User: How does this antibody Fv sit on its target, a MOSC domain-containing protein from Wenzhouxiangella sp.?

Target: MLKYVSLLETRAGGGSRQTGARLKDDGTILIEGHDLGPGVDVFLGAGMTEYEWALSIKPPGVRALKMALACDDDVLAALGQRFSGDASADLQPFLDSNDVPYEFWSRLGE

Starting design: VH: QVQLQHSGGGLEQPGGSLRISCAASGFISSFRYASWVRQAPGKGLQWVSTIILSNGETHYADSVRGRFTVSRDTSKNMVYLQMNSLRVEDTALYYCVKATSSEQFWGQGTLVTVSS VL: DIQMTQSPATLSVSPGETVTLSCRASQSIGSYLAWYRHKAGQAPMILVSGASTRASGAPARFSGSGYGTEFTLTITSLQSEDFAVYYCLQYKSKSSTFGQGTKVEVK

Structure prediction before any mutation:
């Protein structure tokens, strides 16, 4: 069973964007992104070049996610197959449309 | 594909109020900020305001500070601009702008007209 | 506020030409400068950020240069969609400022 899957990795405009999913020991899935670089700081002012975010899907939500994916086993493999590259933009709409509960946090730094 | 949809434009009198909004589709948790940029008839682009989506911090152009308020509703992927004490010089096409780490997305704009 | 001054105000050119647009800041903004193309009836499009970094989706014919107070945008082999108004934007401060624009029009 995968413990991590990369969903998106790009380098453009002098920066980078990485999105992945992790399975934690308690069964929580963490979908997280880490963005670096100056290409995303237009209108923000100097020094705002790092952005982190995460969606946390607790075990009850993981069960709902597996049902929505029609997945019996490796949920991270299923996510990677369906939501990689350009398709990664469809993941949160998919969670919302299937009533998969999650918690969100983010941080913008220097 | 990310798309930004505007709503709420129209005609108002000087001293009046209007709220415009911007909805986004797609994977919105990766947006770092939203901004409003306007263009008055026959004029260039003017930045109006920015909201940092992680913490709600806001910044405003001097010409609108104290009159306009930018806000967000993260549960509905919405960004709002509340425009109070409207002046004729606020007449413009108002663009919503949102950005990820690598891309900047612009709506097509909503027209706000302030006229007696 | 940091003032941004663009030159020329208007440029009349033929398709296929190479053009250079200028932008000057009233004080140093380091490399915190973006370039936009704005075609009538469409939303503005970011071309360059960080003075010289081509934005995602921007055509390769666009290149930016400069640091501090003086900046240029070069458009090689001008295409029909490039007849538009171009803006520079400083984002050194939290109060971003556009220049007044350069109109590039067909000769």
């Amino acid at each position: 069973m995968l413990k991590y899957v990369s969903l998106l990795e790009t380098r453009a405009g002098g920066g980078s964007r990485q999105t992945g999913a992790r399975l934690k020991d308690d069964g929580t899935i963490l979908i997280e992104g880490h963005d670096l670089g100056p290409g995303v700081d237009v209108f923000l002012g100097a020094g705002m070049t790092e952005y982190e975010w995460a969606l946390s899907i607790k075990p009850p939500g993981v069960r709902a996610l597996k049902m929505a994916l029609a997945c019996d086993d490796d949920v991270l493999a299923a996510l990677g197959q369906r939501f990689s590259g350009d398709a990664s933009a469809d993941l949160q709409p998919f969670l919302d449309s299937n009533d998969v509960p999650y918690e969100f946090w983010s941080r913008l730094g220097e | 594909q990310v798309q930004l949809q505007h709503s709420g434009g129209g005609l108002e009198q000087p001293g009046g109020s209007l709220r415009i909004s911007c909805a986004a589709s797609g994977f919105i948790s990766s947006f770092r900020y939203a901004s409003w940029v306007r263009q008055a008839p026959g004029k260039g682009l003017q930045w109006v305001s920015t909201i940092i989506l992680s913490n709600g911090e806001t910044h405003y152009a001097d010409s609108v500070r104290g009159r306009f308020t930018v806000s967000r509703d993260t549960s509905k992927n919405m960004v709002y601009l509340q425009m109070n004490s409207l002046r004729v010089e606020d007449t413009a096409l108002y663009y919503c702008v949102k950005a990820t780490s690598s891309e900047q997305f612009w709506g097509q704009g909503t027209l706000v007209t302030v006229s007696s | 506020d940091i003032q941004m001054t663009q030159s020329p105000a208007t440029l009349s050119v033929s398709p296929g030409e190479t053009v250079t647009l200028s932008c000057r800041a009233s004080q140093s903004i380091g490399s915190y400068l973006a370039w936009y193309r704005h075609k009538a009836g469409q939303a503005p499009m970011i071309l360059v950020s960080g003075a010289s970094t081509r934005a995602s989706g921007a055509p390769a014919r666009f290149s930016g240069s400069g640091y501090g107070t003086e900046f240029t945008l070069t458009i090689t082999s001008l295409q029909s969609e490039d007849f538009a108004v171009y803006y520079c934007l400083q984002y050194k401060s939290k109060s971003s400022t556009f220049g007044q624009g350069t109109k590039v029009e067909v000769k």

Reply: Target F43 nestles between the two chains, while heavy CDR-H1 runs along target Y51, W53 and Q92. Every structure and outcome here is computed, not measured. Numbering is sequential along each chain; residues marked heavy or light are the binder's, and the rest are the target's.

User: Is heavy R32→G + heavy S54→Y an improvement?

Reply: No, it's predicted to be on par. Heavy 32 gives up its side-chain contacts with V40, Y51 and L108 but hydrogen-bonds to Y51 through its backbone. The tyrosine trades S106 for L108. The starting design remains the running best.

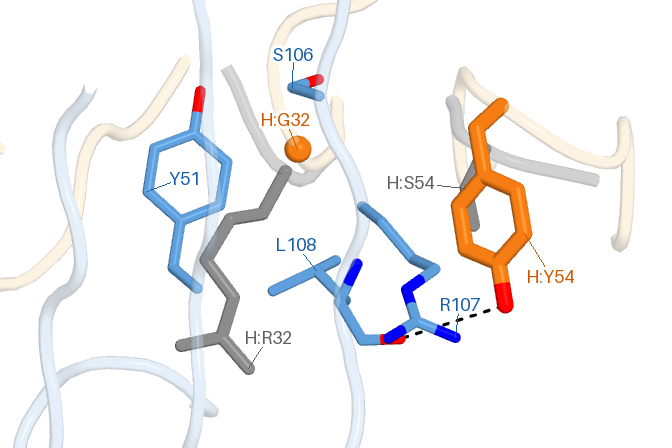
Heavy R32→G + S54→Y near Y51 and S106–L108, with old side chains gray, new ones orange and target residues blue. Only one of the repeated predictions is pictured each time, with dashes for its possible hydrogen bonds; the text follows the consensus of the predictions, so the two can differ.

User: What would you expect from heavy R32→V + heavy T50→F?

Reply: Expect roughly unchanged binding. Valine keeps arginine's neighbours without its hydrogen bond to V40, and phenylalanine presses closer to F43 and L44 in CDR-H2. Neither swap is kept.

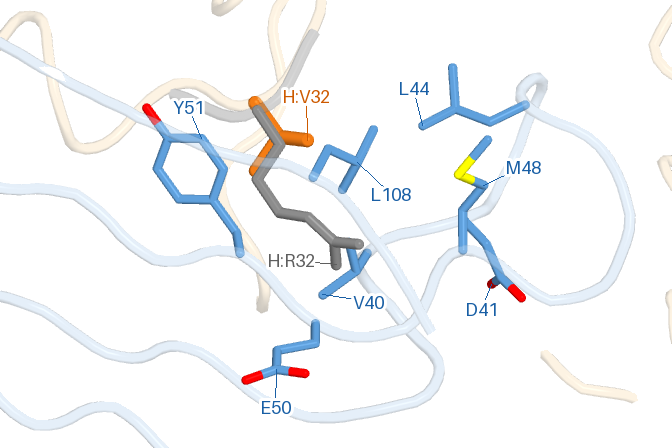
Heavy R32→V near V40, Y51 and L108.

User: Is binding gained or reduced with heavy F31→L + heavy A99→S + heavy S101→G + heavy S102→D?

Reply: Predicted binding rises greatly, making this the running best. In CDR-H3, heavy S99 and G101 hydrogen-bond to V40's backbone, and heavy D102 forms a salt bridge with R17. Heavy 101 releases D35, which pairs with heavy R32, while heavy 31 keeps its backbone bond to Y51. Better polar pairing probably helps, though no swap is isolated.

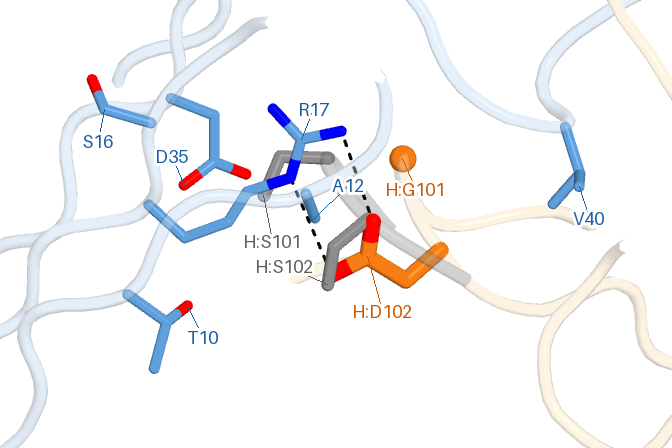
Heavy S101→G + S102→D near R17, D35 and V40.

User: Is heavy S30→F + heavy L31→Y + heavy Y33→N + light S96→I favourable?

Reply: No, it's predicted to be unfavourable. Heavy F30 reaches W53 and A89, light I96 meets F43, and heavy 31 still bonds to Y51. But the smaller heavy N33 loses D41 and F43, keeping only L44, which may contribute.

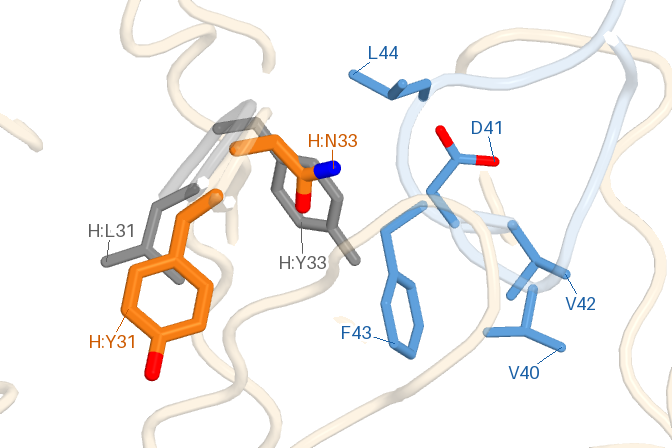
Heavy Y33→N + L31→Y, with target V40–L44.

User: Would light Y91→R bind better or worse than the running best?

Reply: Worse, in the prediction. This CDR-L3 tyrosine rests against V42 and shares a backbone bond with A46; arginine instead contacts F43 and bonds to its backbone. A charge may suit this nonpolar patch poorly.

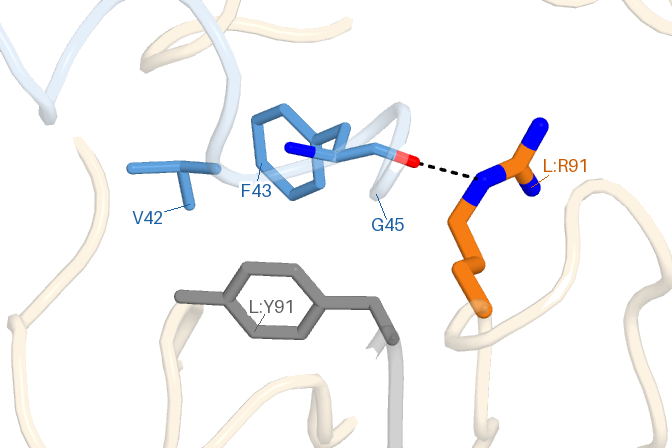
Light Y91→R near V42, F43 and G45.

User: Does heavy L31→Y + heavy S35→Q + heavy D102→Y + light Y91→T improve things?

Reply: No, it's a large predicted step backward. The pose shifts, and the salt bridge to R17 disappears. Light T91 touches F43, but heavy 35, V37 and W47 and light L89 all lose it. Glutamine may crowd that pocket, though the four swaps can't be separated.

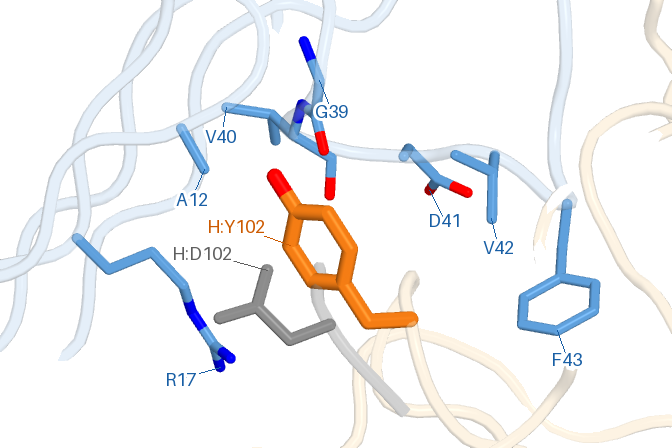
Heavy D102→Y near R17, G39 and V40.

User: What should I expect from heavy R32→D + heavy S54→Y?

Reply: Expect much weaker binding, with no reliable placement to examine. Heavy R32 now bridges to D35 and D41, which would plausibly repel aspartate. The tyrosine, replacing a serine beside S106 and R107, appeared earlier in a neutral mutant, which points tentatively to the charge reversal.

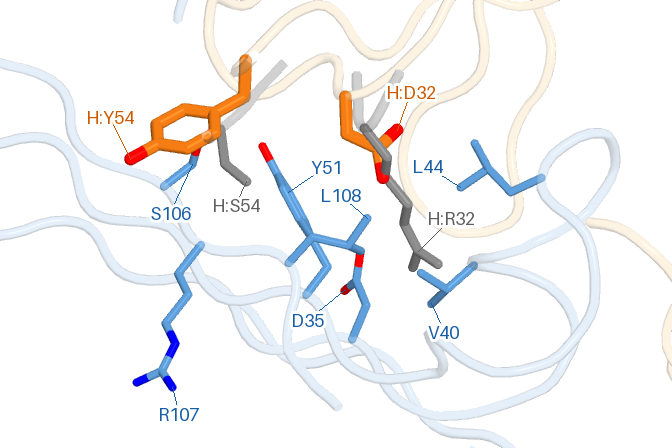
Heavy R32→D + S54→Y, with D35, Y51 and S106–L108.

User: Does heavy L31→W + heavy T50→S gain or lose binding?

Reply: Predicted binding falls sharply, and the pose is too uncertain to interpret. Heavy L31 bonds to Y51 through its backbone and heavy T50 only grazes F43, so the old contacts don't explain the drop.

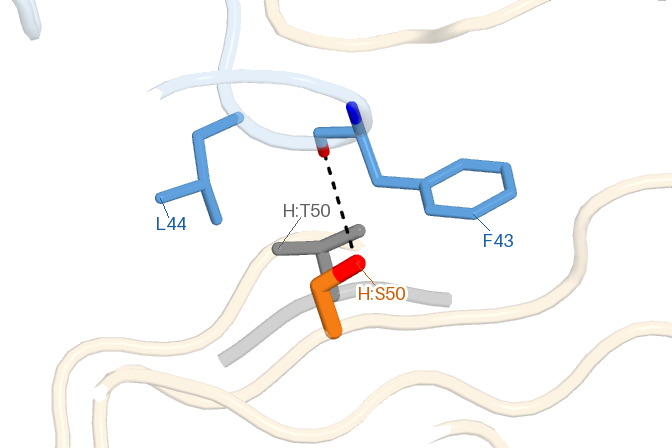
Heavy T50→S, with F43 and L44.

User: Is heavy I28→T a favourable swap?

Reply: Yes, it's predicted to be, and it becomes the running best. Threonine keeps the backbone bond to Q92 and adds one from its hydroxyl, which isoleucine cannot make. That likely suits the polar amide of this helix residue.

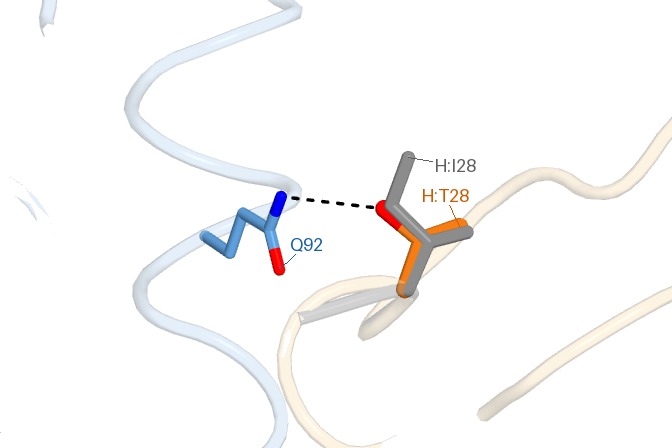
Heavy I28→T beside Q92.

User: Would heavy Y33→M + light A34→M bind better or worse?

Reply: Worse, as modelled. Light M34 reaches V40, but heavy M33 loses F43 while retaining D41 and L44. Both mutants that remove this tyrosine lose that contact, suggesting its ring matters, although both carry other swaps.

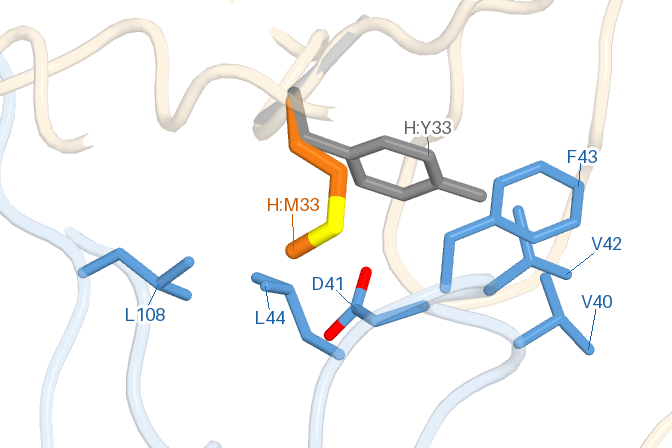
Heavy Y33→M near D41, F43 and L44.

User: Is heavy I52→L + light I29→V an improvement?

Reply: No, it's a predicted step backward. Leucine still meets L44 and L108, and light 29 has no steady contact either way. Elsewhere, heavy R32 and S99 loosen from D41, and heavy Q104 loses its bond to V40, so the cost may be indirect.

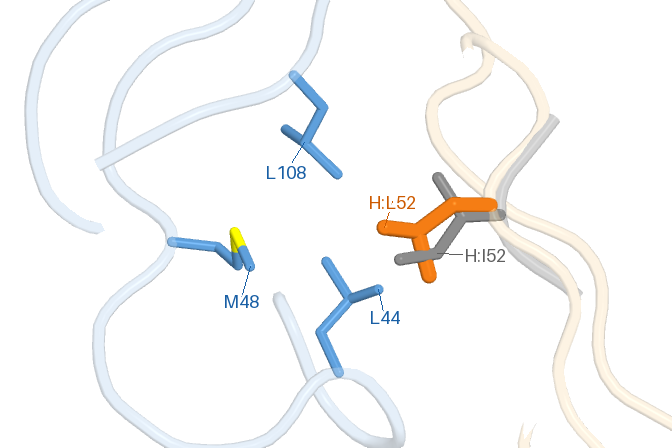
Heavy I52→L near L44, M48 and L108.

User: What would you expect with heavy Q104→Y + light S96→A?

Reply: Expect much weaker binding. Tyrosine leans on V42 but gives up glutamine's hydrogen bond to the V40 backbone, and alanine only brushes F43, where serine sat closer. Both losses could matter.

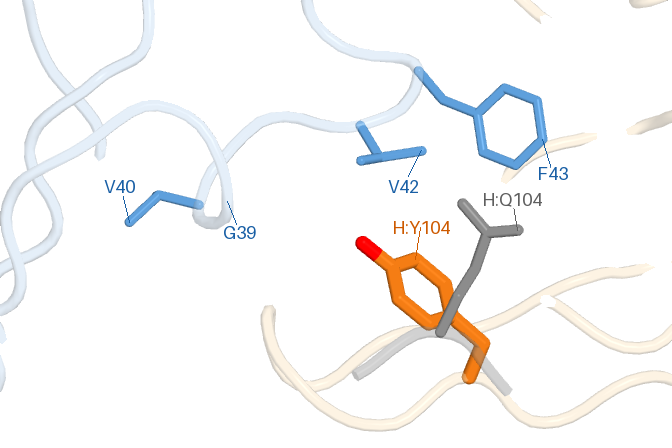
Heavy Q104→Y near V40, V42 and F43.

User: Is binding gained or reduced with heavy S30→F alone?

Reply: Greatly reduced, in the prediction. Serine hardly reaches Y51, whereas phenylalanine contacts R17 and W53. Meanwhile, contacts with V40, D41 and G45 slip elsewhere. The ring may unsettle the fit, consistent with the setback in the earlier mutant containing it.

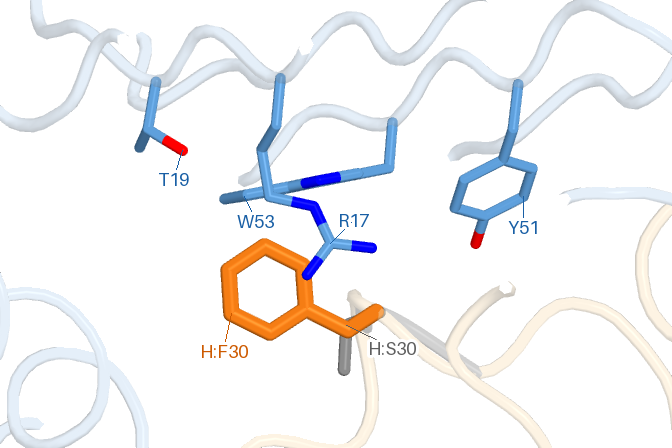
Heavy S30→F near R17, Y51 and W53.

User: Is heavy T100→N + light S96→T favourable?

Reply: Yes, it's predicted to be favourable, and becomes the running best. Heavy 100, formerly skimming V40 and D41, makes a backbone bond to R17, while light 96 eases off F43. Heavy S99 and G101 gain bonds to D41, and heavy T50 to F43's backbone. These may outweigh the lost salt bridge from heavy D102 to R17.

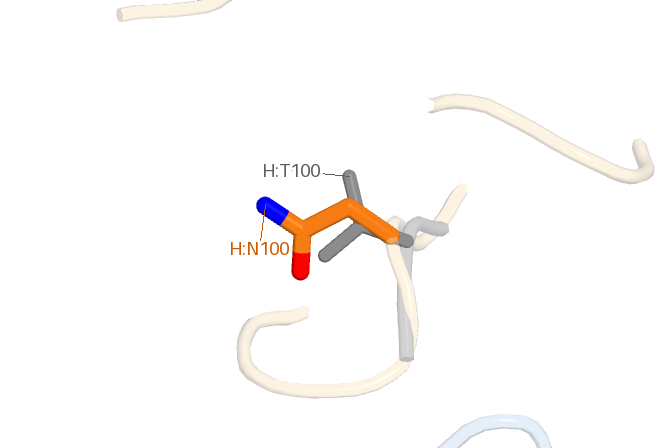
Heavy T100→N, with no target residue near enough to draw.

User: Would heavy S99→A + heavy G101→S + heavy D102→N + light I29→V bind better or worse?

Reply: Worse, by prediction. Heavy 99 and 101 both lose their hydrogen bonds to D41, a plausible cause. Heavy N102 moves against R17, and light 29 still makes no steady contact.

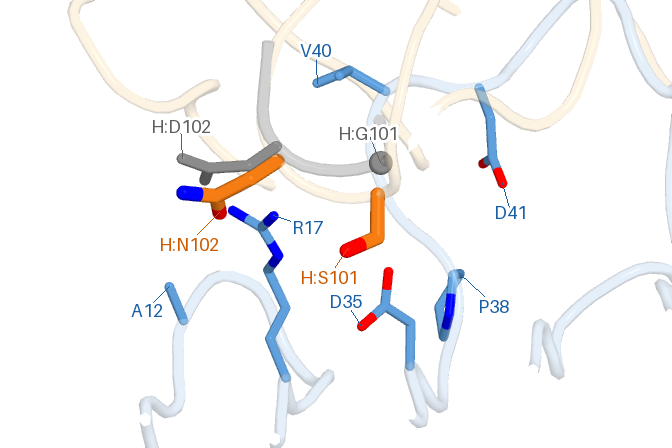
Heavy G101→S + D102→N near R17, V40 and D41.

User: Which design comes out best, and what does this target want?

Reply: The best combines heavy I28→T + F31→L + A99→S + T100→N + S101→G + S102→D with light S96→T, and is predicted to bind far better than the start.

Final design: VH: QVQLQHSGGGLEQPGGSLRISCAASGFTSSLRYASWVRQAPGKGLQWVSTIILSNGETHYADSVRGRFTVSRDTSKNMVYLQMNSLRVEDTALYYCVKSNGDEQFWGQGTLVTVSS VL: DIQMTQSPATLSVSPGETVTLSCRASQSIGSYLAWYRHKAGQAPMILVSGASTRASGAPARFSGSGYGTEFTLTITSLQSEDFAVYYCLQYKSKSTTFGQGTKVEVK

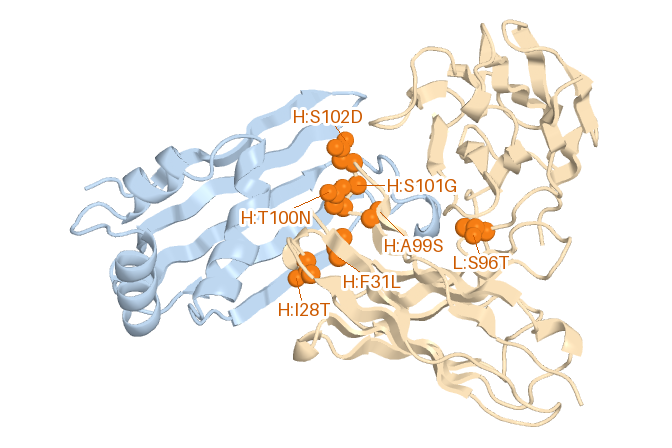
The whole final complex, with the target pale blue, the binder pale orange and changed side chains as orange spheres.

The predictions favour enclosing F43 with heavy Y33, a small heavy S35, heavy V37 and W47, and light L89 and F98. Nearby, light Y91 covers V42, and heavy I52 covers L44 and L108.

Around that core, they favour polar partners: heavy T28 and S29 for Q92, a positive heavy R32 for D35 and D41, and heavy S99, G101 and Q104 for hydrogen bonds to V40 and D41.

They disfavour phenylalanine at heavy 30 and arginine at light 91. Less certainly, since these swaps come in combinations, they argue against an acid at heavy 32, bulk at heavy 35, and replacing heavy Y33 or Q104.